Q: What are the sequences?

A: The target is an archaeal nucleoside triphosphate pyrophosphatase: MQVWLASASERRAQLLKEFGFQVKAEALHEHQEIRKCGFTVSQMVKSICTSKVDSAIKEWPSTFDGIAIVADTLVQDPDDAHLALGQPEDEYSAVAVLSRLSGRRHAVWSATALISKTIIEGDGEELLISPGWYAKIWLERALVEIEDLGAHALDDLVSSGSWRGKAGGYDMAGAISEYSQLVDGNEMVVLGLATGAIQTLYEITGVNPSE

The starting binder is an antibody Fv with a heavy chain (HC) and a light chain (LC): VH: DVQLQESGPSLVKPSQTLSLTCSVTGDTELVKSLSWIRKFPGNRLEYMGYVSKNDRTRYNPSLKSRISITRDTSKNQYYLDLNSVTTEDTATYYCANKYLEYWGQGTLVTVSA VL: DIVLTQSPATLSVTPGNSVSLSCRASQSLGLNIHWYQQKSHESPRLLIKYALMLMSGIPSRFRGRGRGTRFRLSINSVETEDFGMYFCQQNSNLLTTFGGGTKLEIK

Here is the predicted structure of the unmutated complex.
């Protein structure tokens, strides 16, 4: 079964391919509006992912007869559950974000939704969408600890460029891997996918995750 | 392709310090942090701890007062010291990378008077 | 500590038959469980990562499944080289733990 990953994330595409799914990765073109009045980071990530479900339906390829995946991942500030640490715009912002996480524990939230023209069986939350469409969403949390980063570690991480396009300025599978530790939850959440969605996709497709 | 190899004494007397070396050869970039694991008679595995490339350590709380894991980057060698051993420390000792994907062959250490 | 309980402790099987090994966690792990094989006098070998991801070079007769607190390792048409110990392992918190193992032996 063909899987449309409606995401620009190379890490998500790589992970799905490693699980053995036949993935076509094409990012959404529609701008997602973020509504944040009083939202926690967990509520924000779910809201953004739900908006991406609507966008995927609008951009649905006319000949596609598979399952689409949309996802969103936000890194929560160590002290404020209403503050998401976004993608740094430049090296100075990357230093600021990584310094904020240094020596601390922080939550990472991932929402992932599956979308199909047929009923989706599974334990995800069902989304109420347009007639003829079926979608389920999973929202999951992980707790990550970053070691105290000295000036040299910060410089190495920033100069490596691994922070580019990453919420919170890092990819746990990248340059920061030797400075980070999963404290609670699942590493897949930090890498950008909710595990319930992966399990459901695995069960629906019957994929043999091999070589 | 990376190889890990444990070395050290096969017999240690009670109350002494068990000292083992893990030598890493080949693609040493695959082993940036190194873990020690042991398997007791009866096939129970116990994670002992690790040392990072930045000399940060994390130890199993059950061993915290007796264990020391260190490294020498110039030799690509990693060391396990376990103090005040008893017969209950008799086990096969393994080194492995942080993600437990690459393992050494193991070395049996017997603690006996 | 997260406790992993494997069952059965020993599983006797005739080559060619299929088996399923169980690992149960004391708390939800999502997919953060990994499976190892250890044959006599060998080191552990990683078979499956993240409950479902078959490692490169591992035969497709091995399949992982499960979620949350209940996980299984299936071996379709067991071959003679498959006999040995099987362990599940988790690293969802600061303390990595292993299950007690299942011995797969010839019937």
């Amino acid at each position: 079964m063909q899987v449309w990953l409606a995401s620009a994330s190379e890490r998500r595409a790589q992970l799905l391919k490693e699980f053995g799914f036949q993935v076509k990765a094409e990012a959404l073109h529609e701008h997602q509006e973020i509504r944040k009045c009083g939202f926690t980071v967990s509520q924000m990530v779910k809201s953004i992912c739900t908006s991406k479900v609507d966008s995927a339906i609008k951009e649905w390829p006319s000949t596609f007869d598979g399952i689409a995946i949309v996802a969103d991942t936000l890194v929560q500030d160590p002290d404020d559950a209403h503050l998401a640490l976004g993608q740094p715009e430049d090296e100075y912002s990357a230093v600021a974000v990584l310094s904020r996480l240094s020596g601390r524990r922080h939550a990472v939230w991932s929402a992932t939704a599956l979308i199909s023209k047929t009923i989706i069986e599974g334990d995800g939350e069902e989304l109420l969408i347009s007639p003829g469409w079926y979608a389920k969403i999973w929202l999951e949390r992980a707790l990550v600890e970053i070691e105290d980063l000295g000036a040299h570690a910060l410089d190495d991480l920033v100069s490596s460029g691994s922070w580019r396009g990453k919420a919170g300025g890092y990819d746990m599978a990248g340059a920061i891997s030797e400075y980070s530790q999963l404290v609670d939850g699942n590493e897949m959440v930090v890498l950008g996918l909710a595990t319930g969605a992966i399990q459901t996709l695995y069960e629906i497709t019957g994929v043999n995750p091999s070589e | 392709d990376v190889q890990l190899q444990e070395s050290g004494p096969s017999l240690v007397k009670p109350s002494q310090t068990l000292s083992l070396t893990c030598s890493v050869t080949g693609d040493t970039e695959l082993v940036k942090s190194l873990s020690w694991i042991r398997k007791f008679p009866g096939n129970r595995l116990e994670y002992m701890g690790y040392v990072s490339k930045n000399d940060r350590t994390r130890y199993n709380p059950s061993l915290k007062s007796r264990i020391s894991i260190t490294r020498d980057t110039s030799k690509n060698q990693y060391y396990l010291d376990l103090n005040s051993v008893t017969t209950e420390d008799t086990a096969t000792y393994y080194c492995a990378n942080k993600y437990l994907e690459y393992w050494g062959q193991g070395t049996l250490v017997t603690v006996s008077a | 500590d997260i406790v992993l309980t494997q069952s059965p402790a020993t599983l006797s099987v005739t080559p060619g038959n299929s088996v399923s090994l169980s690992c149960r966690a004391s708390q939800s792990l999502g997919l953060n469980i990994h499976w190892y094989q250890q044959k006599s006098h060998e080191s552990p070998r990683l078979l499956i990562k993240y409950a479902l991801m078959l490692m490169s070079g591992i035969p497709s007769r091995f399949r992982g499944r499960g979620r949350g607190t209940r996980f299984r390792l299936s071996i379709n048409s067991v071959e003679t080289e498959d006999f040995g110990m099987y362990f599940c392992q988790q690293n969802s918190n600061l303390l990595t733990t292993f299950g007690g193992g299942t011995k797969l032996e010839i019937k």

Numbering runs sequentially along each chain, and residues without an HC or LC label belong to the target. Every structure and binding outcome here comes from computed models of the interface, not from measurement.

Q: Where does the Fv sit?

A: The HC covers acidic E145, E147 and E178, along with Y179 and the backbone of S177 and S180. The LC meets the strand at V183, the loop at N186 and a helical surface that includes F19, E187, M188, T195, I198 and Y202. This design is the first template, the running best against which each round is compared.

Q: Round one is HC N54->G in CDR-H2, where the asparagine rests against Y179. What happens?

A: Predicted binding is essentially unchanged, and the template stays. Glycine only grazes Y179, and the backbone hydrogen bond from LC G64 to Y202 disappears. Neither contact seems essential here.

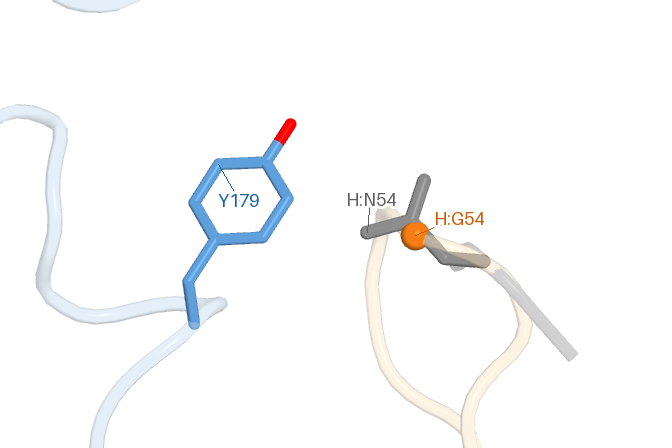
HC N54->G beside Y179, with the old side chain in gray, the new one in orange and target residues in blue. Throughout, dashed lines are the polar contacts of just the one model drawn; the text goes by what most predictions agree on, which may be fewer bonds.

Q: Round two combines HC S33->D, HC Y50->D and LC N93->E. The CDR-H1 serine hydrogen-bonds to E178, the CDR-H2 tyrosine brushes Q181, and the CDR-L3 asparagine brushes L182 and V183. How does it fare?

A: It underperforms badly in silico and is dropped. The model finds no reliable placement for the Fv. Adding carboxylates near an acidic surface plausibly causes repulsion, especially beside E178, but no single substitution can be blamed.

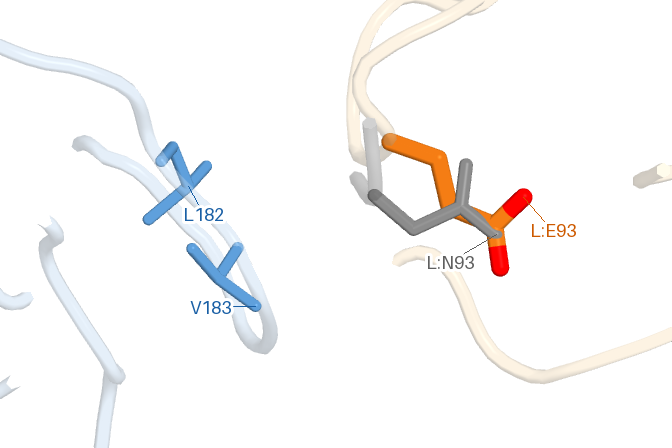
LC N93->E with target residues L182 and V183.

Q: What about LC T96->P, at a CDR-L3 position with no consistent target contact?

A: It is predicted to be tolerated, with no clear gain, so the template keeps threonine. Proline also stays clear of the target, and the loop apparently accepts its more rigid backbone.

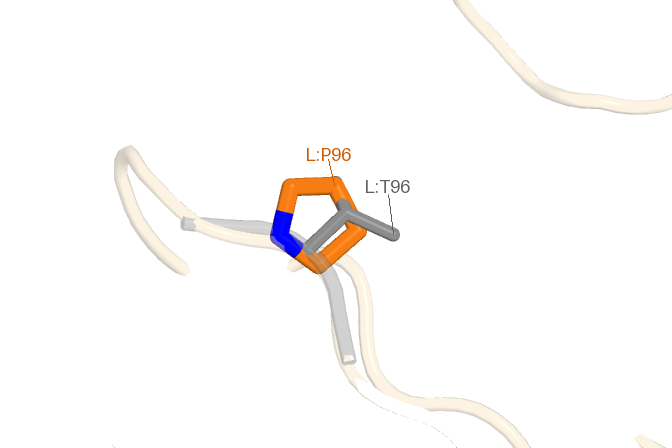
LC T96->P, with no target residue near enough to be drawn.

Q: Round four pairs HC R58->M in CDR-H2 with LC L54->Y in CDR-L2. The arginine forms a salt bridge with E145, and the leucine lies against S210. What is the result?

A: Predicted binding stays about level, and the template is retained. Methionine makes no lasting contact, while tyrosine leans on P209. HC K32 and HC K53 gain salt bridges to E178, and LC N32 hydrogen-bonds to N186. The hydrogen bond from HC S33 to E178 goes, as do the contacts of LC R63 and LC G64 with Y202. Gains and losses may simply cancel.

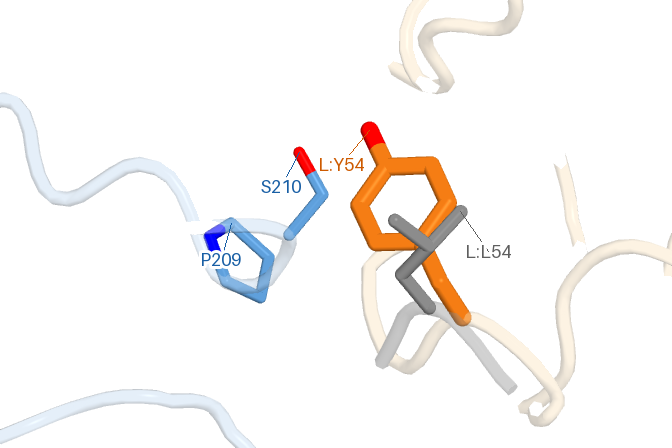
LC L54->Y with target residues P209 and S210.

Q: And LC L31->Y in CDR-L1, where leucine nestles against T195 and I198?

A: This is predicted to be severely damaging, so leucine stays. No dependable complex emerges. The likely explanation is a close fit against the helix, which leucine fills and a longer, rigid phenol ring overcrowds.

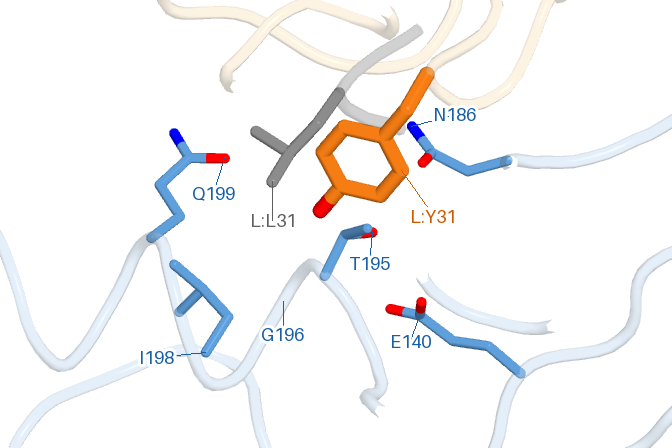
LC L31->Y among E140, N186, T195, G196, I198 and Q199.

Q: Round six is HC Y99->L with LC Y50->G. The CDR-H3 tyrosine skims S177 and E178. The CDR-L2 tyrosine lies against F19, E187 and M188 and hydrogen-bonds to E187. What follows?

A: The variant is a far poorer predicted binder and is discarded. Its position on the target is uncertain. Removing the well-connected LC Y50 ring is the more obvious suspect, although this round cannot separate the two substitutions.

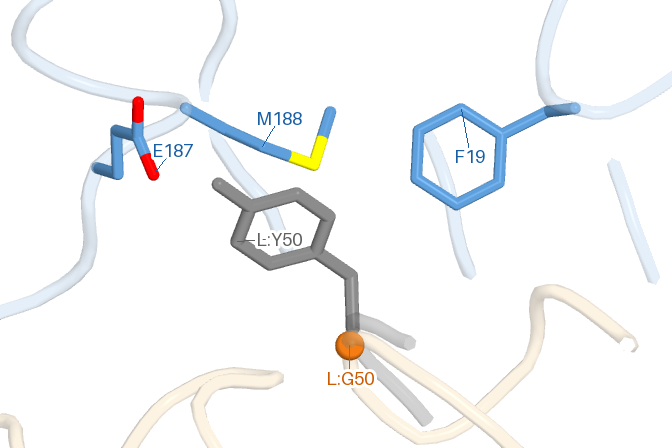
LC Y50->G with target residues F19, E187 and M188.

Q: What does HC R56->F do in CDR-H2, where arginine sits against E147?

A: It outperforms the template in silico and replaces it. Phenylalanine keeps the E147 contact, while HC K53 gains a salt bridge to D156 and HC N54 a hydrogen bond to the D148 backbone. Arginine was not forming a salt bridge with E147, so its charge may have contributed little. A flat, neutral ring perhaps lets the loop settle more closely.

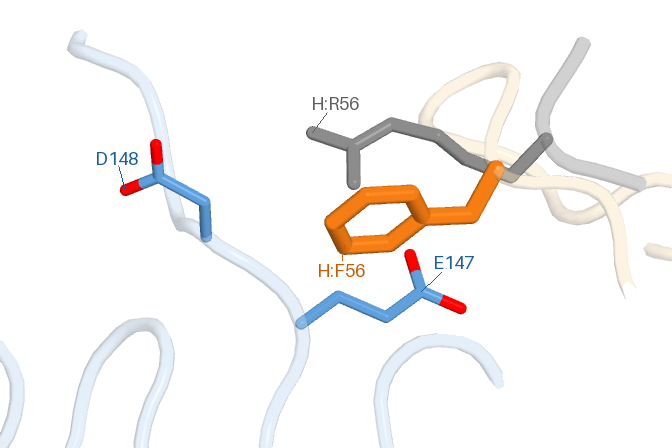
HC R56->F beside E147 and D148.

Q: Round eight is HC K98->A in CDR-H3. The lysine hydrogen-bonds to the backbone of S177 and S180. How does alanine compare?

A: Predicted binding is sharply reduced, and lysine is kept. The Fv no longer adopts a well-defined position. Lysine probably anchors the loop by reaching backbone carbonyls with its ammonium group, which alanine's methyl cannot do.

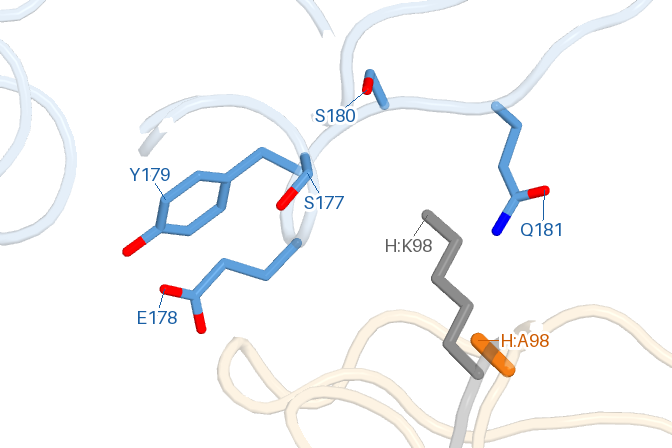
HC K98->A beside the target stretch from S177 to Q181.

Q: Round nine combines HC K53->P and HC Y99->K. In this template, HC K53 forms the D156 salt bridge and contacts E178 and Y179, while HC Y99 hydrogen-bonds to S177. What is predicted?

A: The pair is predicted to be advantageous, and both enter the template. Proline retains the E178 and Y179 contacts without the salt bridge, and the new lysine only brushes A173 and S177. HC S33 gains a hydrogen bond to the E178 backbone, and HC N54 gains one to the L149 backbone. Proline may stiffen CDR-H2 in a useful shape, and lysine may suit the acidic surroundings, but their contributions are not isolated.

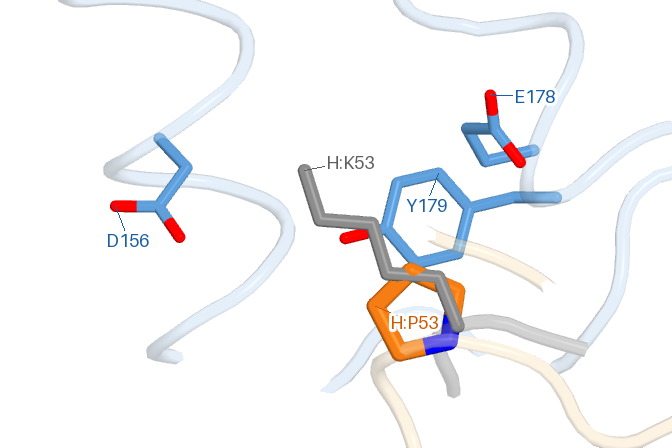
HC K53->P with target residues D156, E178 and Y179.

Q: Round ten brings HC S33->A, LC N32->G and LC N91->V. The serine hydrogen-bonds to E178 through both side chain and backbone. LC N32 in CDR-L1 lightly touches L182 and G185 through E187, and LC N91 in CDR-L3 grazes L182 and E187. What comes of it?

A: This design is predicted to bind more tightly and becomes the template. Alanine keeps a backbone hydrogen bond to E178, glycine makes one to N186, and valine lies loosely by L182 and G185. LC S92 now hydrogen-bonds to the G185 backbone. Replacing the asparagines may let the LC loops approach closely enough for backbone pairing, though the credit belongs to the whole set.

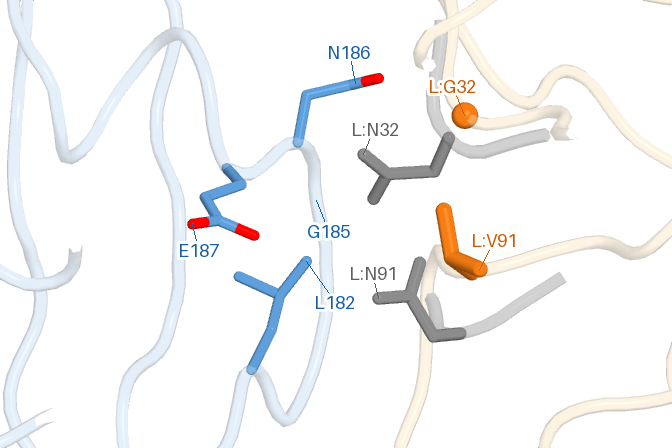
LC N32->G and LC N91->V with L182, G185, N186 and E187.

Q: Round eleven tries LC L31->S, LC L54->W and LC L94->I. LC L31 contacts T195 and I198, with a backbone hydrogen bond to N186. LC L54 meets S210, and LC L94 in CDR-L3 rests on Q181 and V183. How do they do?

A: Together they make a poorer predicted binder, and the template stands. Serine keeps only T195, and LC Y50 loses its F19 contact. Tryptophan reaches Y202, N208 and P209, isoleucine keeps leucine's contacts and adds a backbone hydrogen bond with V183, and LC R67 pairs with E140. These gains apparently do not compensate. An underfilled space at LC position 31 would agree with the close fit inferred earlier, but is not tested alone.

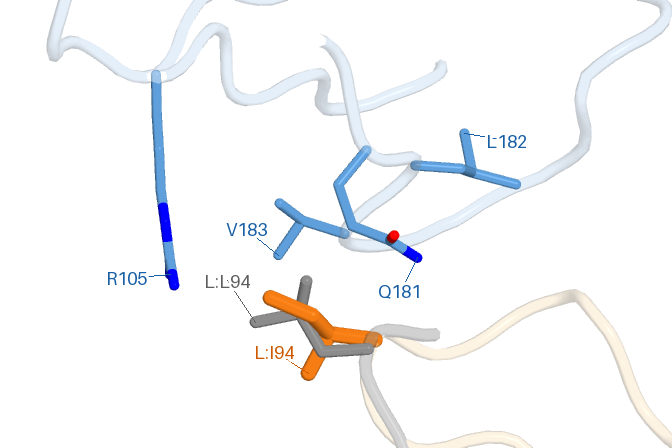
LC L94->I with R105, Q181, L182 and V183.

Q: What about HC F56->D, LC Y50->S and LC L54->R together? The old residues contact E147, the F19/E187/M188 patch and S210, respectively.

A: The variant is predicted to bind more weakly and is set aside. Aspartate puts a negative charge next to E147, and HC N54 loses its hydrogen bond to L149. Serine retains F19 but gives up E187 and M188, while arginine hydrogen-bonds to the P209 backbone. Repulsion and the missing tyrosine could both contribute.

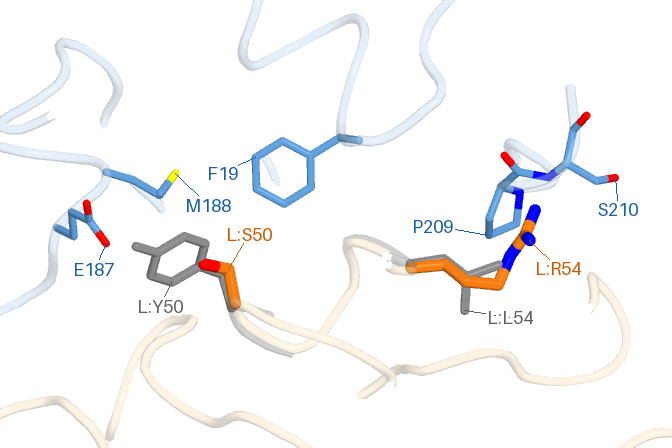
LC Y50->S and LC L54->R with F19, E187, M188, P209 and S210.

Q: Round thirteen is LC L94->R alone, replacing the leucine on Q181 and V183. What is the outcome?

A: It underperforms in silico, so leucine remains. Arginine keeps those contacts, adds a salt bridge to E145 and makes backbone hydrogen bonds to Q181 and L182. However, it also approaches positively charged R105, and LC S92 loses one of its links to G185. Repulsion and a shifted loop probably outweigh the new bonds.

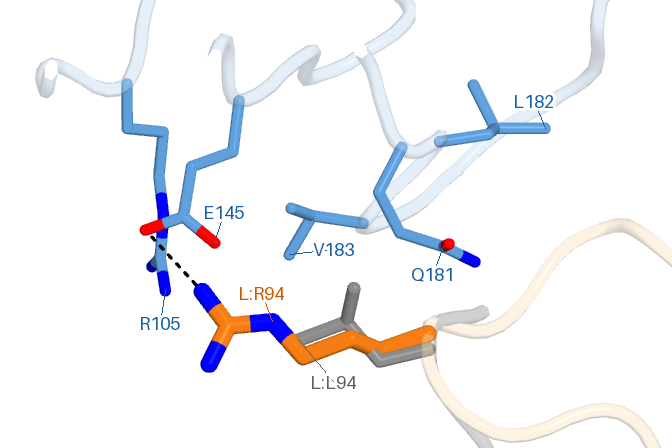
LC L94->R among R105, E145, Q181, L182 and V183.

Q: Round fourteen combines LC Y50->T, LC V91->S and LC L94->M. The tyrosine covers F19, E187 and M188, the valine skims L182 and G185, and the leucine contacts Q181 and V183. How does it compare?

A: Predicted binding is greatly reduced, and the template is kept. Threonine touches F19 and M188 but loses E187, serine just reaches L182, and methionine preserves leucine's contacts. LC R67 gains a salt bridge to E140, but LC L31 and LC G32 lose their backbone hydrogen bonds to N186. The combination seems to loosen the LC's hold around N186 and E187.

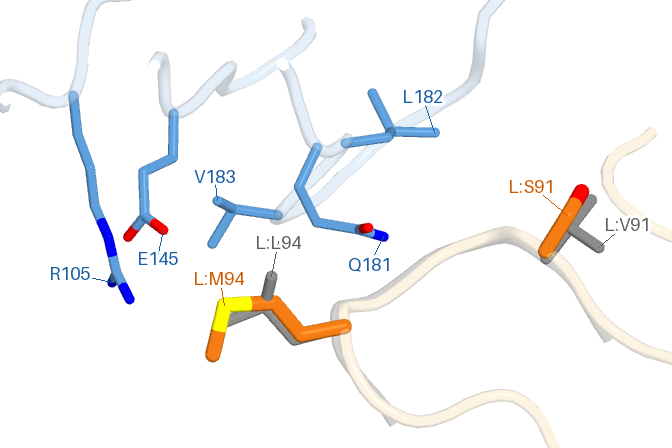
LC L94->M and LC V91->S with R105, E145, Q181, L182 and V183.

Q: Which design is best overall?

A: The round ten template, a far better predicted binder than the start, with a confidently modelled interface. It carries HC S33->A, HC K53->P, HC R56->F, HC Y99->K, LC N32->G and LC N91->V.

Its sequence is: VH: DVQLQESGPSLVKPSQTLSLTCSVTGDTELVKALSWIRKFPGNRLEYMGYVSPNDFTRYNPSLKSRISITRDTSKNQYYLDLNSVTTEDTATYYCANKKLEYWGQGTLVTVSA VL: DIVLTQSPATLSVTPGNSVSLSCRASQSLGLGIHWYQQKSHESPRLLIKYALMLMSGIPSRFRGRGRGTRFRLSINSVETEDFGMYFCQQVSNLLTTFGGGTKLEIK

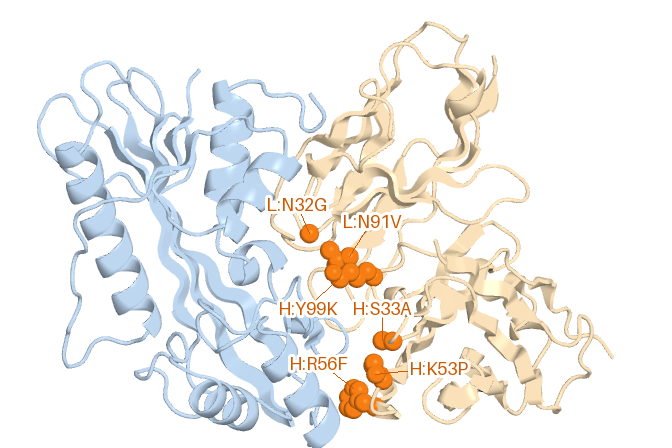
The whole final complex, with the target in pale blue, the binder in pale orange and side chains that differ from the start as orange spheres.

Q: What does this target want from a binder?

A: The clearest preferences in the predictions are HC K98, a long, charged donor reaching the backbone of S177 and S180, and LC L31, a medium-sized aliphatic side chain against T195 and I198. They also favor a neutral aromatic at HC position 56 beside E147, and leucine over arginine at LC position 94 on V183. LC Y50 appears to supply both a ring for F19 and M188 and a hydroxyl for E187, although it is only ever changed in combination.

Also in combination, the predictions favor HC P53 with HC K99, and HC A33 with LC G32 and LC V91, which accompany backbone hydrogen bonding around E178, G185 and N186. HC positions 54 and 58 and LC positions 54 and 96 look more permissive. The models argue against acidic side chains near E147 or E178, a bulky ring at LC position 31, and a new salt bridge that comes at the expense of the backbone pairing at G185 and N186.